# Nanobody swaps against a Campylobacter protein

The target is a large polyvalent protein-associated domain-containing protein from an unclassified Campylobacter.

Target sequence, possibly a single domain: MSLKNKLITNKNNNLKALITNSTIGKISSTKAIEKSLKNGFSEIEHFRTGKHLKELFENAILISENKDKNINIFRFNSNFIINDKNANALLTLKQIIDKDKNVIYSLELENLTSSL

Starting nanobody, numbered sequentially along the chain: QVQLVESGGGLVQAGGSLRLACIASGRTSSITAMAWFRQAPGKEREFVAAILWNTDSTYYGESVKGRFTISRDNAKNTVYLQMNRLKPEDTAVYFCAAAKIYSIDLEKPSSYDFWGQGTQVTVSS

Computed backbone of the complex, before any changes:
């Protein structure tokens, strides 16, 4: 099945990303959960945010672009509401190469923070 | 800055169908989601359906799933609710709502910033 049928497009700059096994694994990691807890979000809120990464990425605003050797890393902020709280998701696109030699980006939730 | 006007309500026999429309005007480029809620006398406002503006992803309350369809027409800034196989229990005032900031809690009325005045739907036995 073609990966392009699962691509998520950022509406502001047209960058495309995928939800991959790495995306899911990093959301489930103890480190990621502990960061969200430290930032004032429950484990339930952490996983609910992870289930909505598609919508969060579509409206996200690019804040940084790193090019290190041949690897691009993009970071985005995405403001949203959960449980009547203003929150920000820091989203990272990490470059990967698929089986057809296409450059694609894996979407990750890097941080979940309160936004006032 | 966004005004919502519902239409299409009325009286219909059980088993029948109605199509509600909600026309958005004003600063509509700021909308991230639109939804339908309903309220019967003496009851709390109940989530019916929502649609995300950029993705057309749809969400339904359990009591209407499989019978109601939310859709939209971007050219007219209009959201529709197709209501099939109507039951007397569907009798309510139906409200259109819109949100500026995406909320993960799409079923909560508090997630929506703008509300229409409502349109009455009455389903007779």

All structures and outcomes are computed predictions of interface quality, untested by experiment.

## CDR3 along the target's strand and loop

Trial 1 makes the swaps S57D/S103G/D105S, and predicted affinity is much lower than for the starting baseline. In the baseline's CDR3, Ser103 rests against target Ile81, while Asp105 forms a salt bridge with target Arg48 and hydrogen-bonds to the backbone of target Asn83. CDR2 Ser57 only grazes the target. The variant cannot be placed reliably; losing the charge pair is a plausible cause, though no swap is isolated.

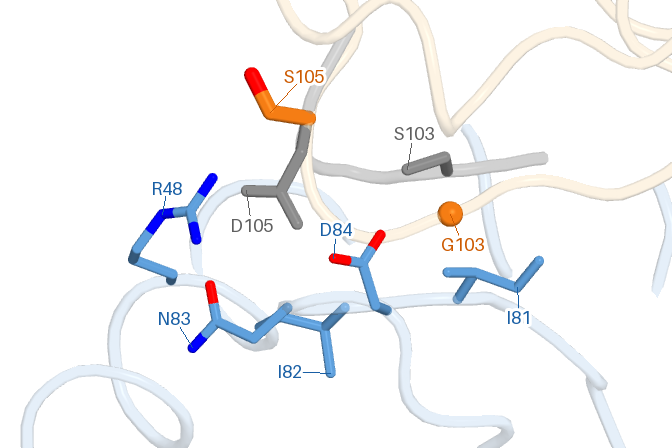
D105S and S103G overlaid on the baseline pose near target Arg48, Ile81 and Asn83, with old side chains gray, new ones orange and target residues blue. Here and below, any dashes link polar atoms that lie close in one sampled model; the text follows the consensus of the predictions, so the two can differ.

Trial 2, I104L/K108R, is predicted to be advantageous and becomes the baseline. Binder residue 104 sits between a target helix and strand. As leucine it keeps its backbone hydrogen bonds to target Arg48 and Ile81, and trades packing against target Thr49 for the more hydrophobic Ile82. Where binder Lys108 only brushes target Asn83, Arg108 hydrogen-bonds to it and forms a salt bridge with neighboring Asp84. Either swap could account for the gain.

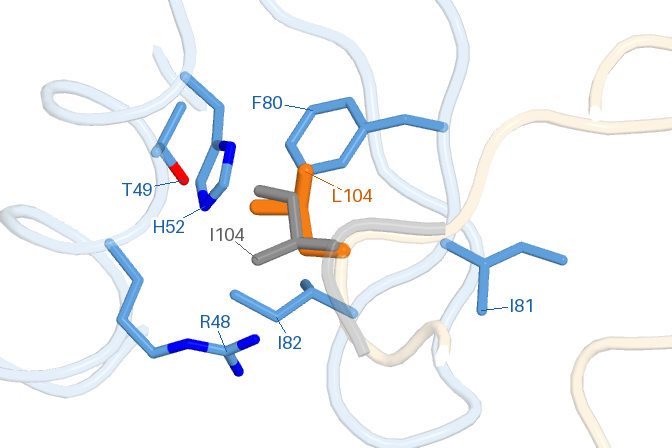
I104L among target Arg48, Thr49, His52, Phe80 and Ile82.

Trial 3 introduces I101L/L104V, and predicted affinity falls sharply. In the baseline, binder Ile101 covers target Phe80 and Ile81, and binder Leu104 also meets Phe80. No dependable pose emerges. Both swaps preserve hydrophobicity, which suggests that shape matters along this strand.

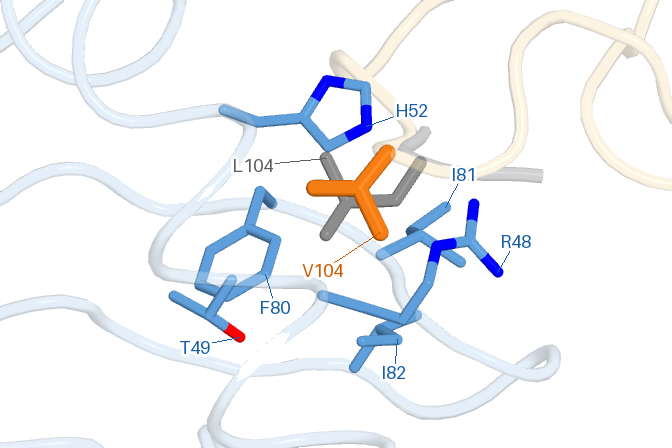
L104V beside target Arg48, His52, Phe80 and Ile82.

In trial 4, I101R/E107W/S111A is predicted to be damaging. Binder Arg101 stays against target Ile81 and hydrogen-bonds to target Asn86, but gives up the Phe80 ring. Further along CDR3, Trp107 merely skims target Arg48, and position 111 has no lasting contact before or after. The lost nonpolar packing may outweigh the new bond.

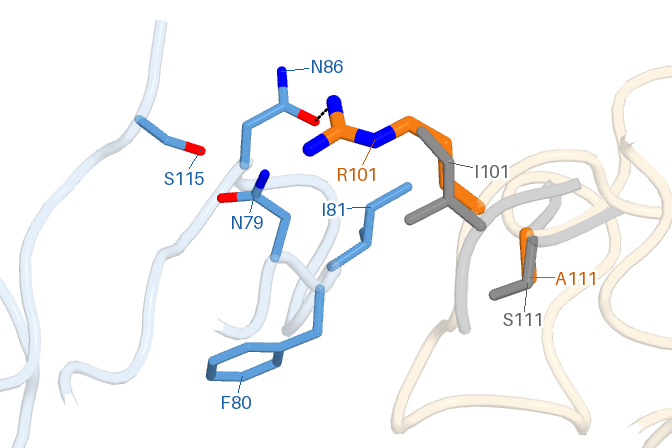
I101R and S111A with target Phe80, Ile81 and Asn86.

With L52H/D105H/R108L in trial 5, predicted affinity is far lower. The swaps replace CDR2 Leu52, which leans on target Glu55, and remove the binder's charged partners for target Arg48 and Asp84. The new arrangement is uncertain, but lost charge complementarity is a reasonable explanation.

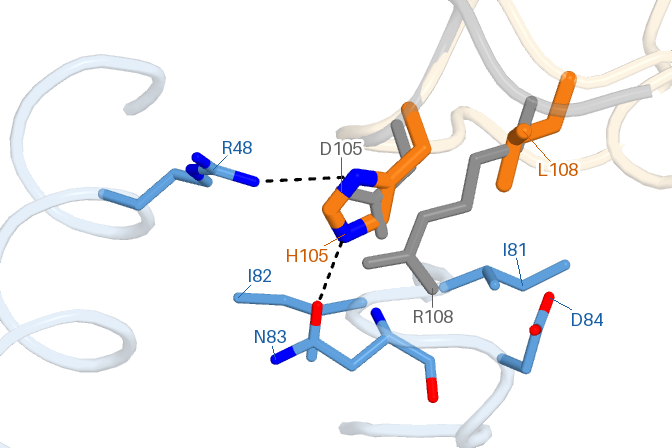
D105H and R108L near target Arg48, Asn83 and Asp84.

Trial 6 makes I101R alone, and predicted affinity is lower. Binder Arg101 again keeps target Ile81 and loses Phe80. Its neighbors adjust: binder Tyr102 picks up target Phe80, binder Asp105 meets target Ile82, and binder Leu104 stops packing against target Arg48. A long, charged side chain appears to suit this hydrophobic patch less well than isoleucine.

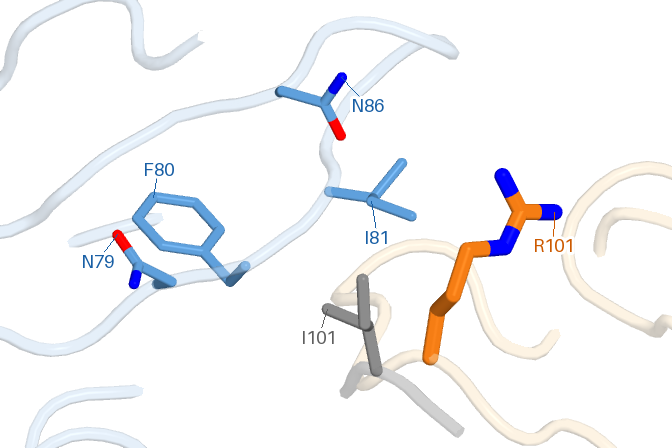
I101R beside target Phe80, Ile81 and Asn86.

## CDR1, CDR2 and the target's helical face

Trial 7, D56E, is predicted to be tolerated, with essentially no change, and is not carried forward. Neither acidic side chain at this CDR2 position makes a persistent contact with the target.

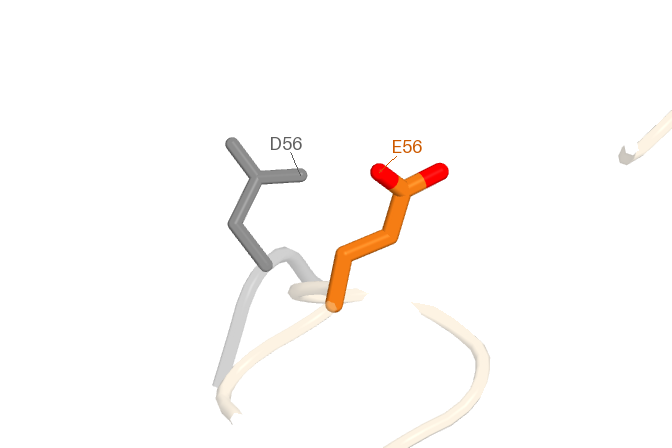
D56E with the old binder overlaid on the new pose and no target residue near enough to draw.

Trial 8 combines A33P/D56E/I101R; predicted affinity is higher, and all three enter the baseline. Binder Arg101 now lies against target Ile81 and Asn86, hydrogen-bonding to Asn86 and the Phe80 backbone. The unchanged binder Trp53 gains packing against target Lys11 and Glu55 and a hydrogen bond to target Glu58.

Binder positions 33 and 56 have no steady contact before or after. Since I101R alone is predicted to be damaging and D56E neutral, the rigid Pro33 in CDR1 may help by shaping the adjacent loops, but it is never tested alone.

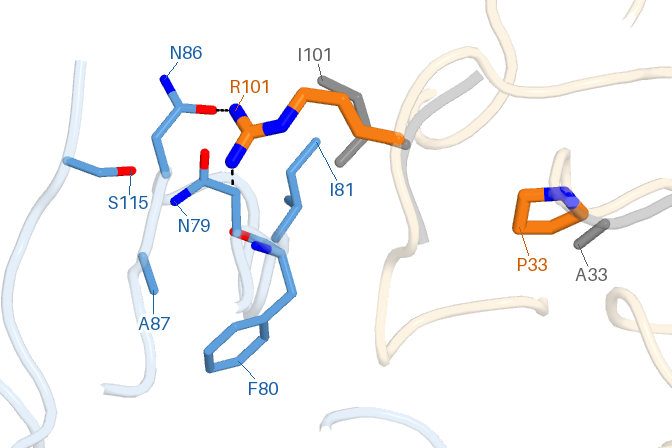
I101R and A33P with target Phe80, Ile81 and Asn86.

Trial 9, L52V/Y102D, is predicted to be severely damaging. In the baseline, CDR3 Tyr102 lies across target Glu55 and Leu56 while pairing its backbone with that of target Ile81. The variant finds no convincing placement. Aspartate would replace a broad ring with a negative charge near Glu55, and valine would shorten binder Leu52, which touches the same glutamate.

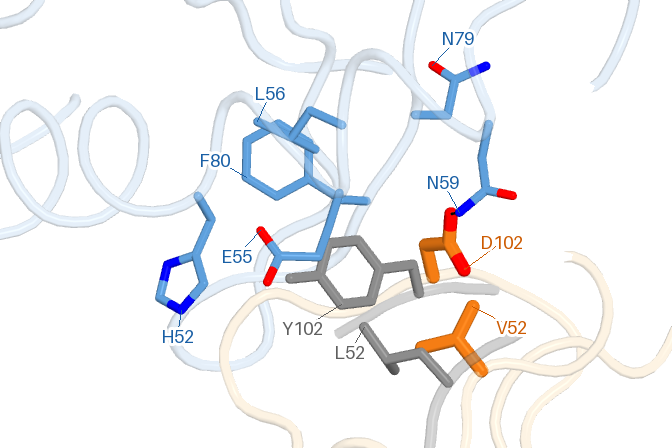
Y102D and L52V near target His52, Glu55 and Leu56.

## Where the target's helix and strand meet

Trial 10 isolates L104V, and predicted affinity is much lower. Binder Val104 touches the same target residues as leucine but loses the backbone hydrogen bond to target Arg48. Binder Trp53 also loses its packing against target Glu55 and its bond to Glu58, although binder Tyr102 gains a bond to target His52. The shorter side chain may change how the whole nanobody sits, which could also explain trial 3.

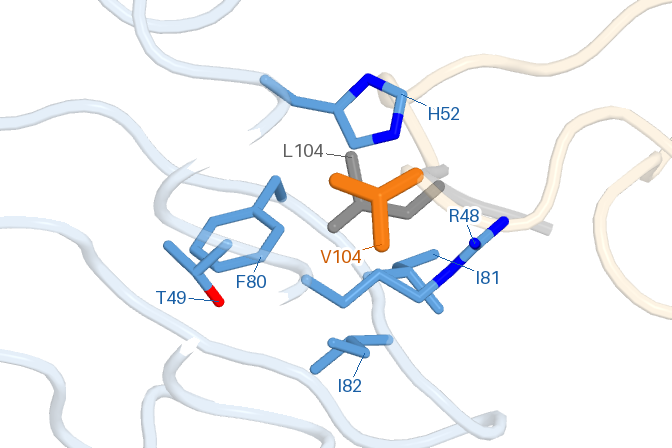
L104V among target Arg48, His52, Phe80, Ile81 and Ile82.

For trial 11, E56D/R101M/S103Y, the prediction is strongly damaging, with no trustworthy pose. Methionine cannot reproduce the hydrogen bonding of binder Arg101, and tyrosine may be too bulky where binder Ser103 fits against target Ile81. The reversion at binder position 56 removes no steady contact.

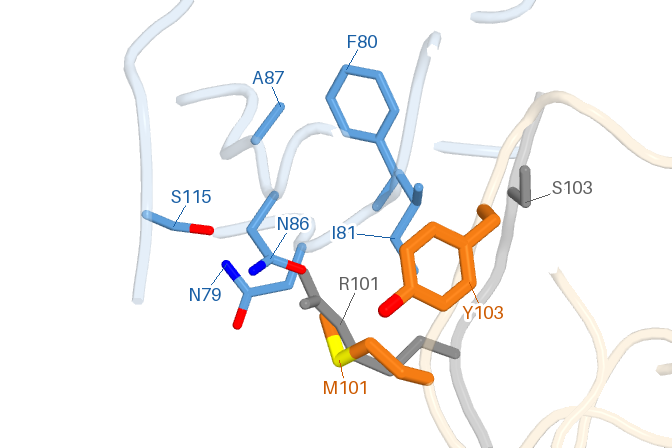
R101M and S103Y overlaid on the baseline pose near target Phe80, Ile81 and Asn86.

Trial 12 brings W53L/Y102V and a large drop in predicted affinity. In the baseline, binder Trp53 spans target Lys11, Glu55, Glu58 and Asn59, and binder Tyr102 covers target Glu55 and Leu56. The new contacts cannot be read with confidence, but smaller aliphatic side chains would cover less of the helix, and leucine lacks tryptophan's ring hydrogen-bond donor.

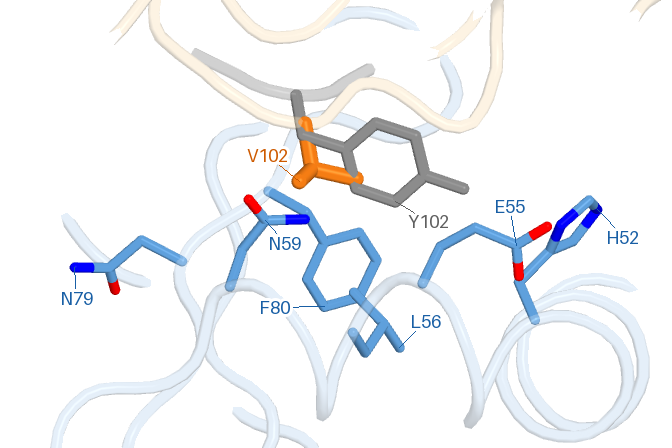
Y102V beside target His52, Glu55 and Leu56.

Trial 13, R101L, is predicted to be advantageous and joins the baseline. Binder Leu101 keeps only the packing against target Ile81, giving up arginine's hydrogen bonds to target Phe80 and Asn86. The contacts alone do not explain the gain. Leucine may be cheaper to bury against the nonpolar strand than a flexible, charged arginine, in line with trial 6.

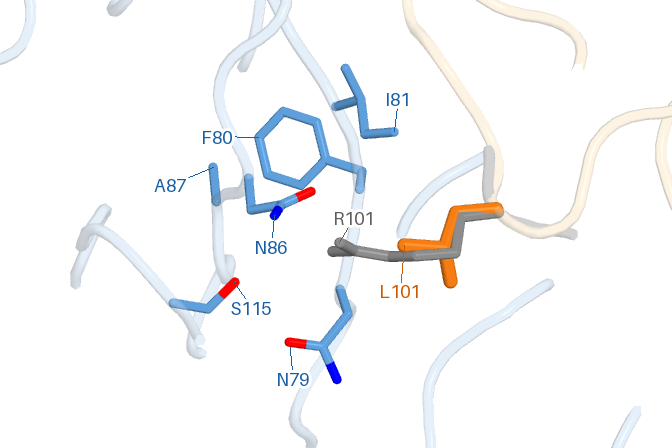
R101L next to target Phe80, Ile81 and Asn86.

In trial 14, W53N/S103V/D105L leaves predicted affinity far lower. No reliable complex is modelled. Asparagine lacks the broad surface that binder Trp53 lays on the helix, valine adds a branch beside target Ile81, and leucine cannot pair with the charge of target Arg48. Any of these could contribute.

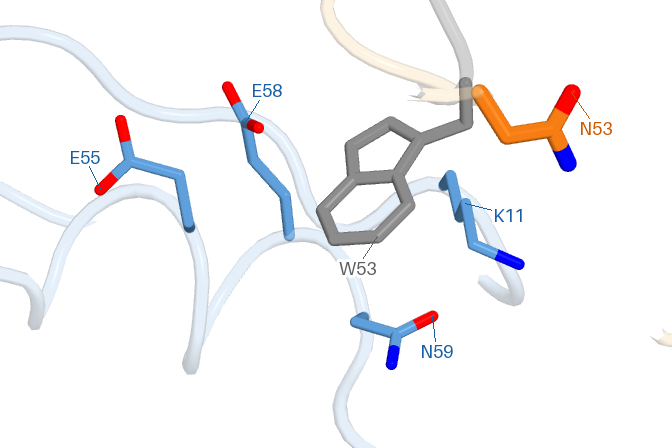
W53N overlaid on the baseline pose near target Lys11, Glu55, Glu58 and Asn59.

Trial 15 makes Y102K/R108H, predicted to be heavily damaging, and the pose is unresolved. Lysine removes the binder's ring over target Glu55 and Leu56. Histidine, shorter than arginine and mostly neutral, is unlikely to keep the salt bridge to target Asp84. The two effects cannot be separated.

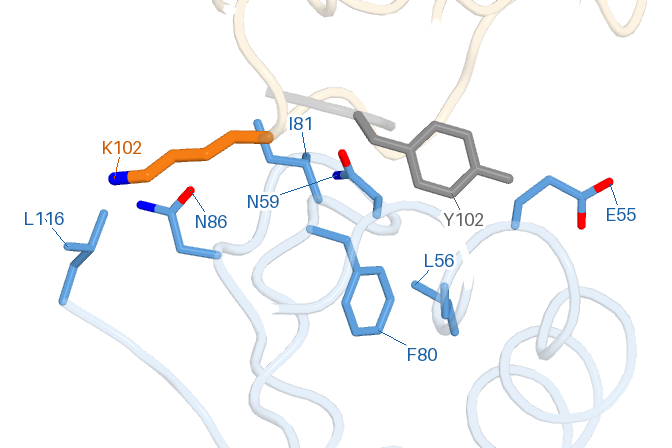
Y102K overlaid on the baseline pose near target Glu55, Leu56 and Ile81.

## The whole interface

The best design comes from trial 13 and carries A33P/D56E/I101L/I104L/K108R. Its predicted affinity is far higher than that of the start, and its interface is modelled with confidence.

Final sequence: QVQLVESGGGLVQAGGSLRLACIASGRTSSITPMAWFRQAPGKEREFVAAILWNTESTYYGESVKGRFTISRDNAKNTVYLQMNRLKPEDTAVYFCAAAKLYSLDLERPSSYDFWGQGTQVTVSS

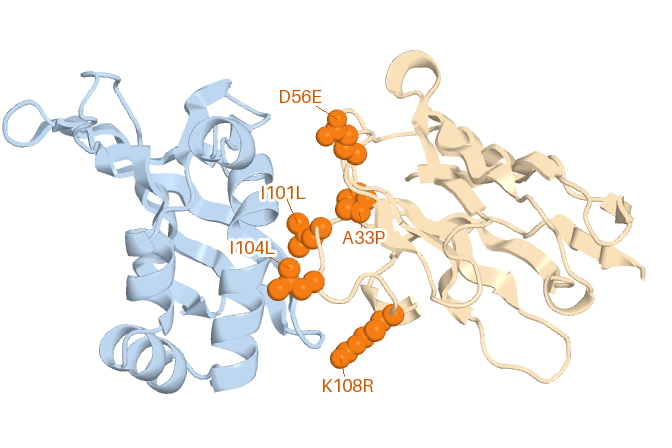
The final complex, with the target pale blue, the binder pale orange and side chains that differ from the start as orange spheres.

The predictions favor a CDR3 that pairs its backbone with target Ile81 through binder positions 102 and 104. Single swaps give the firmest guidance: leucine over valine at 104, between helix and strand, and an aliphatic leucine or isoleucine over arginine at 101, even when arginine offers more hydrogen bonds. Binder position 56 accepts either acidic residue.

The remaining preferences rest on contacts and combined swaps. On the target's helical face, the predictions favor the binder's aromatic Trp53 and Tyr102, with Leu52 and Tyr59 meeting target Glu55 and Pro33 possibly helping indirectly. They also favor a small Ser103, an acidic Asp105 opposite target Arg48, and a long, basic Arg108 that joins Ser110 at target Asp84. The changes to avoid are shortening Leu104, replacing the rings at 53 or 102, or breaking either salt bridge: every variant that does so has much lower predicted affinity.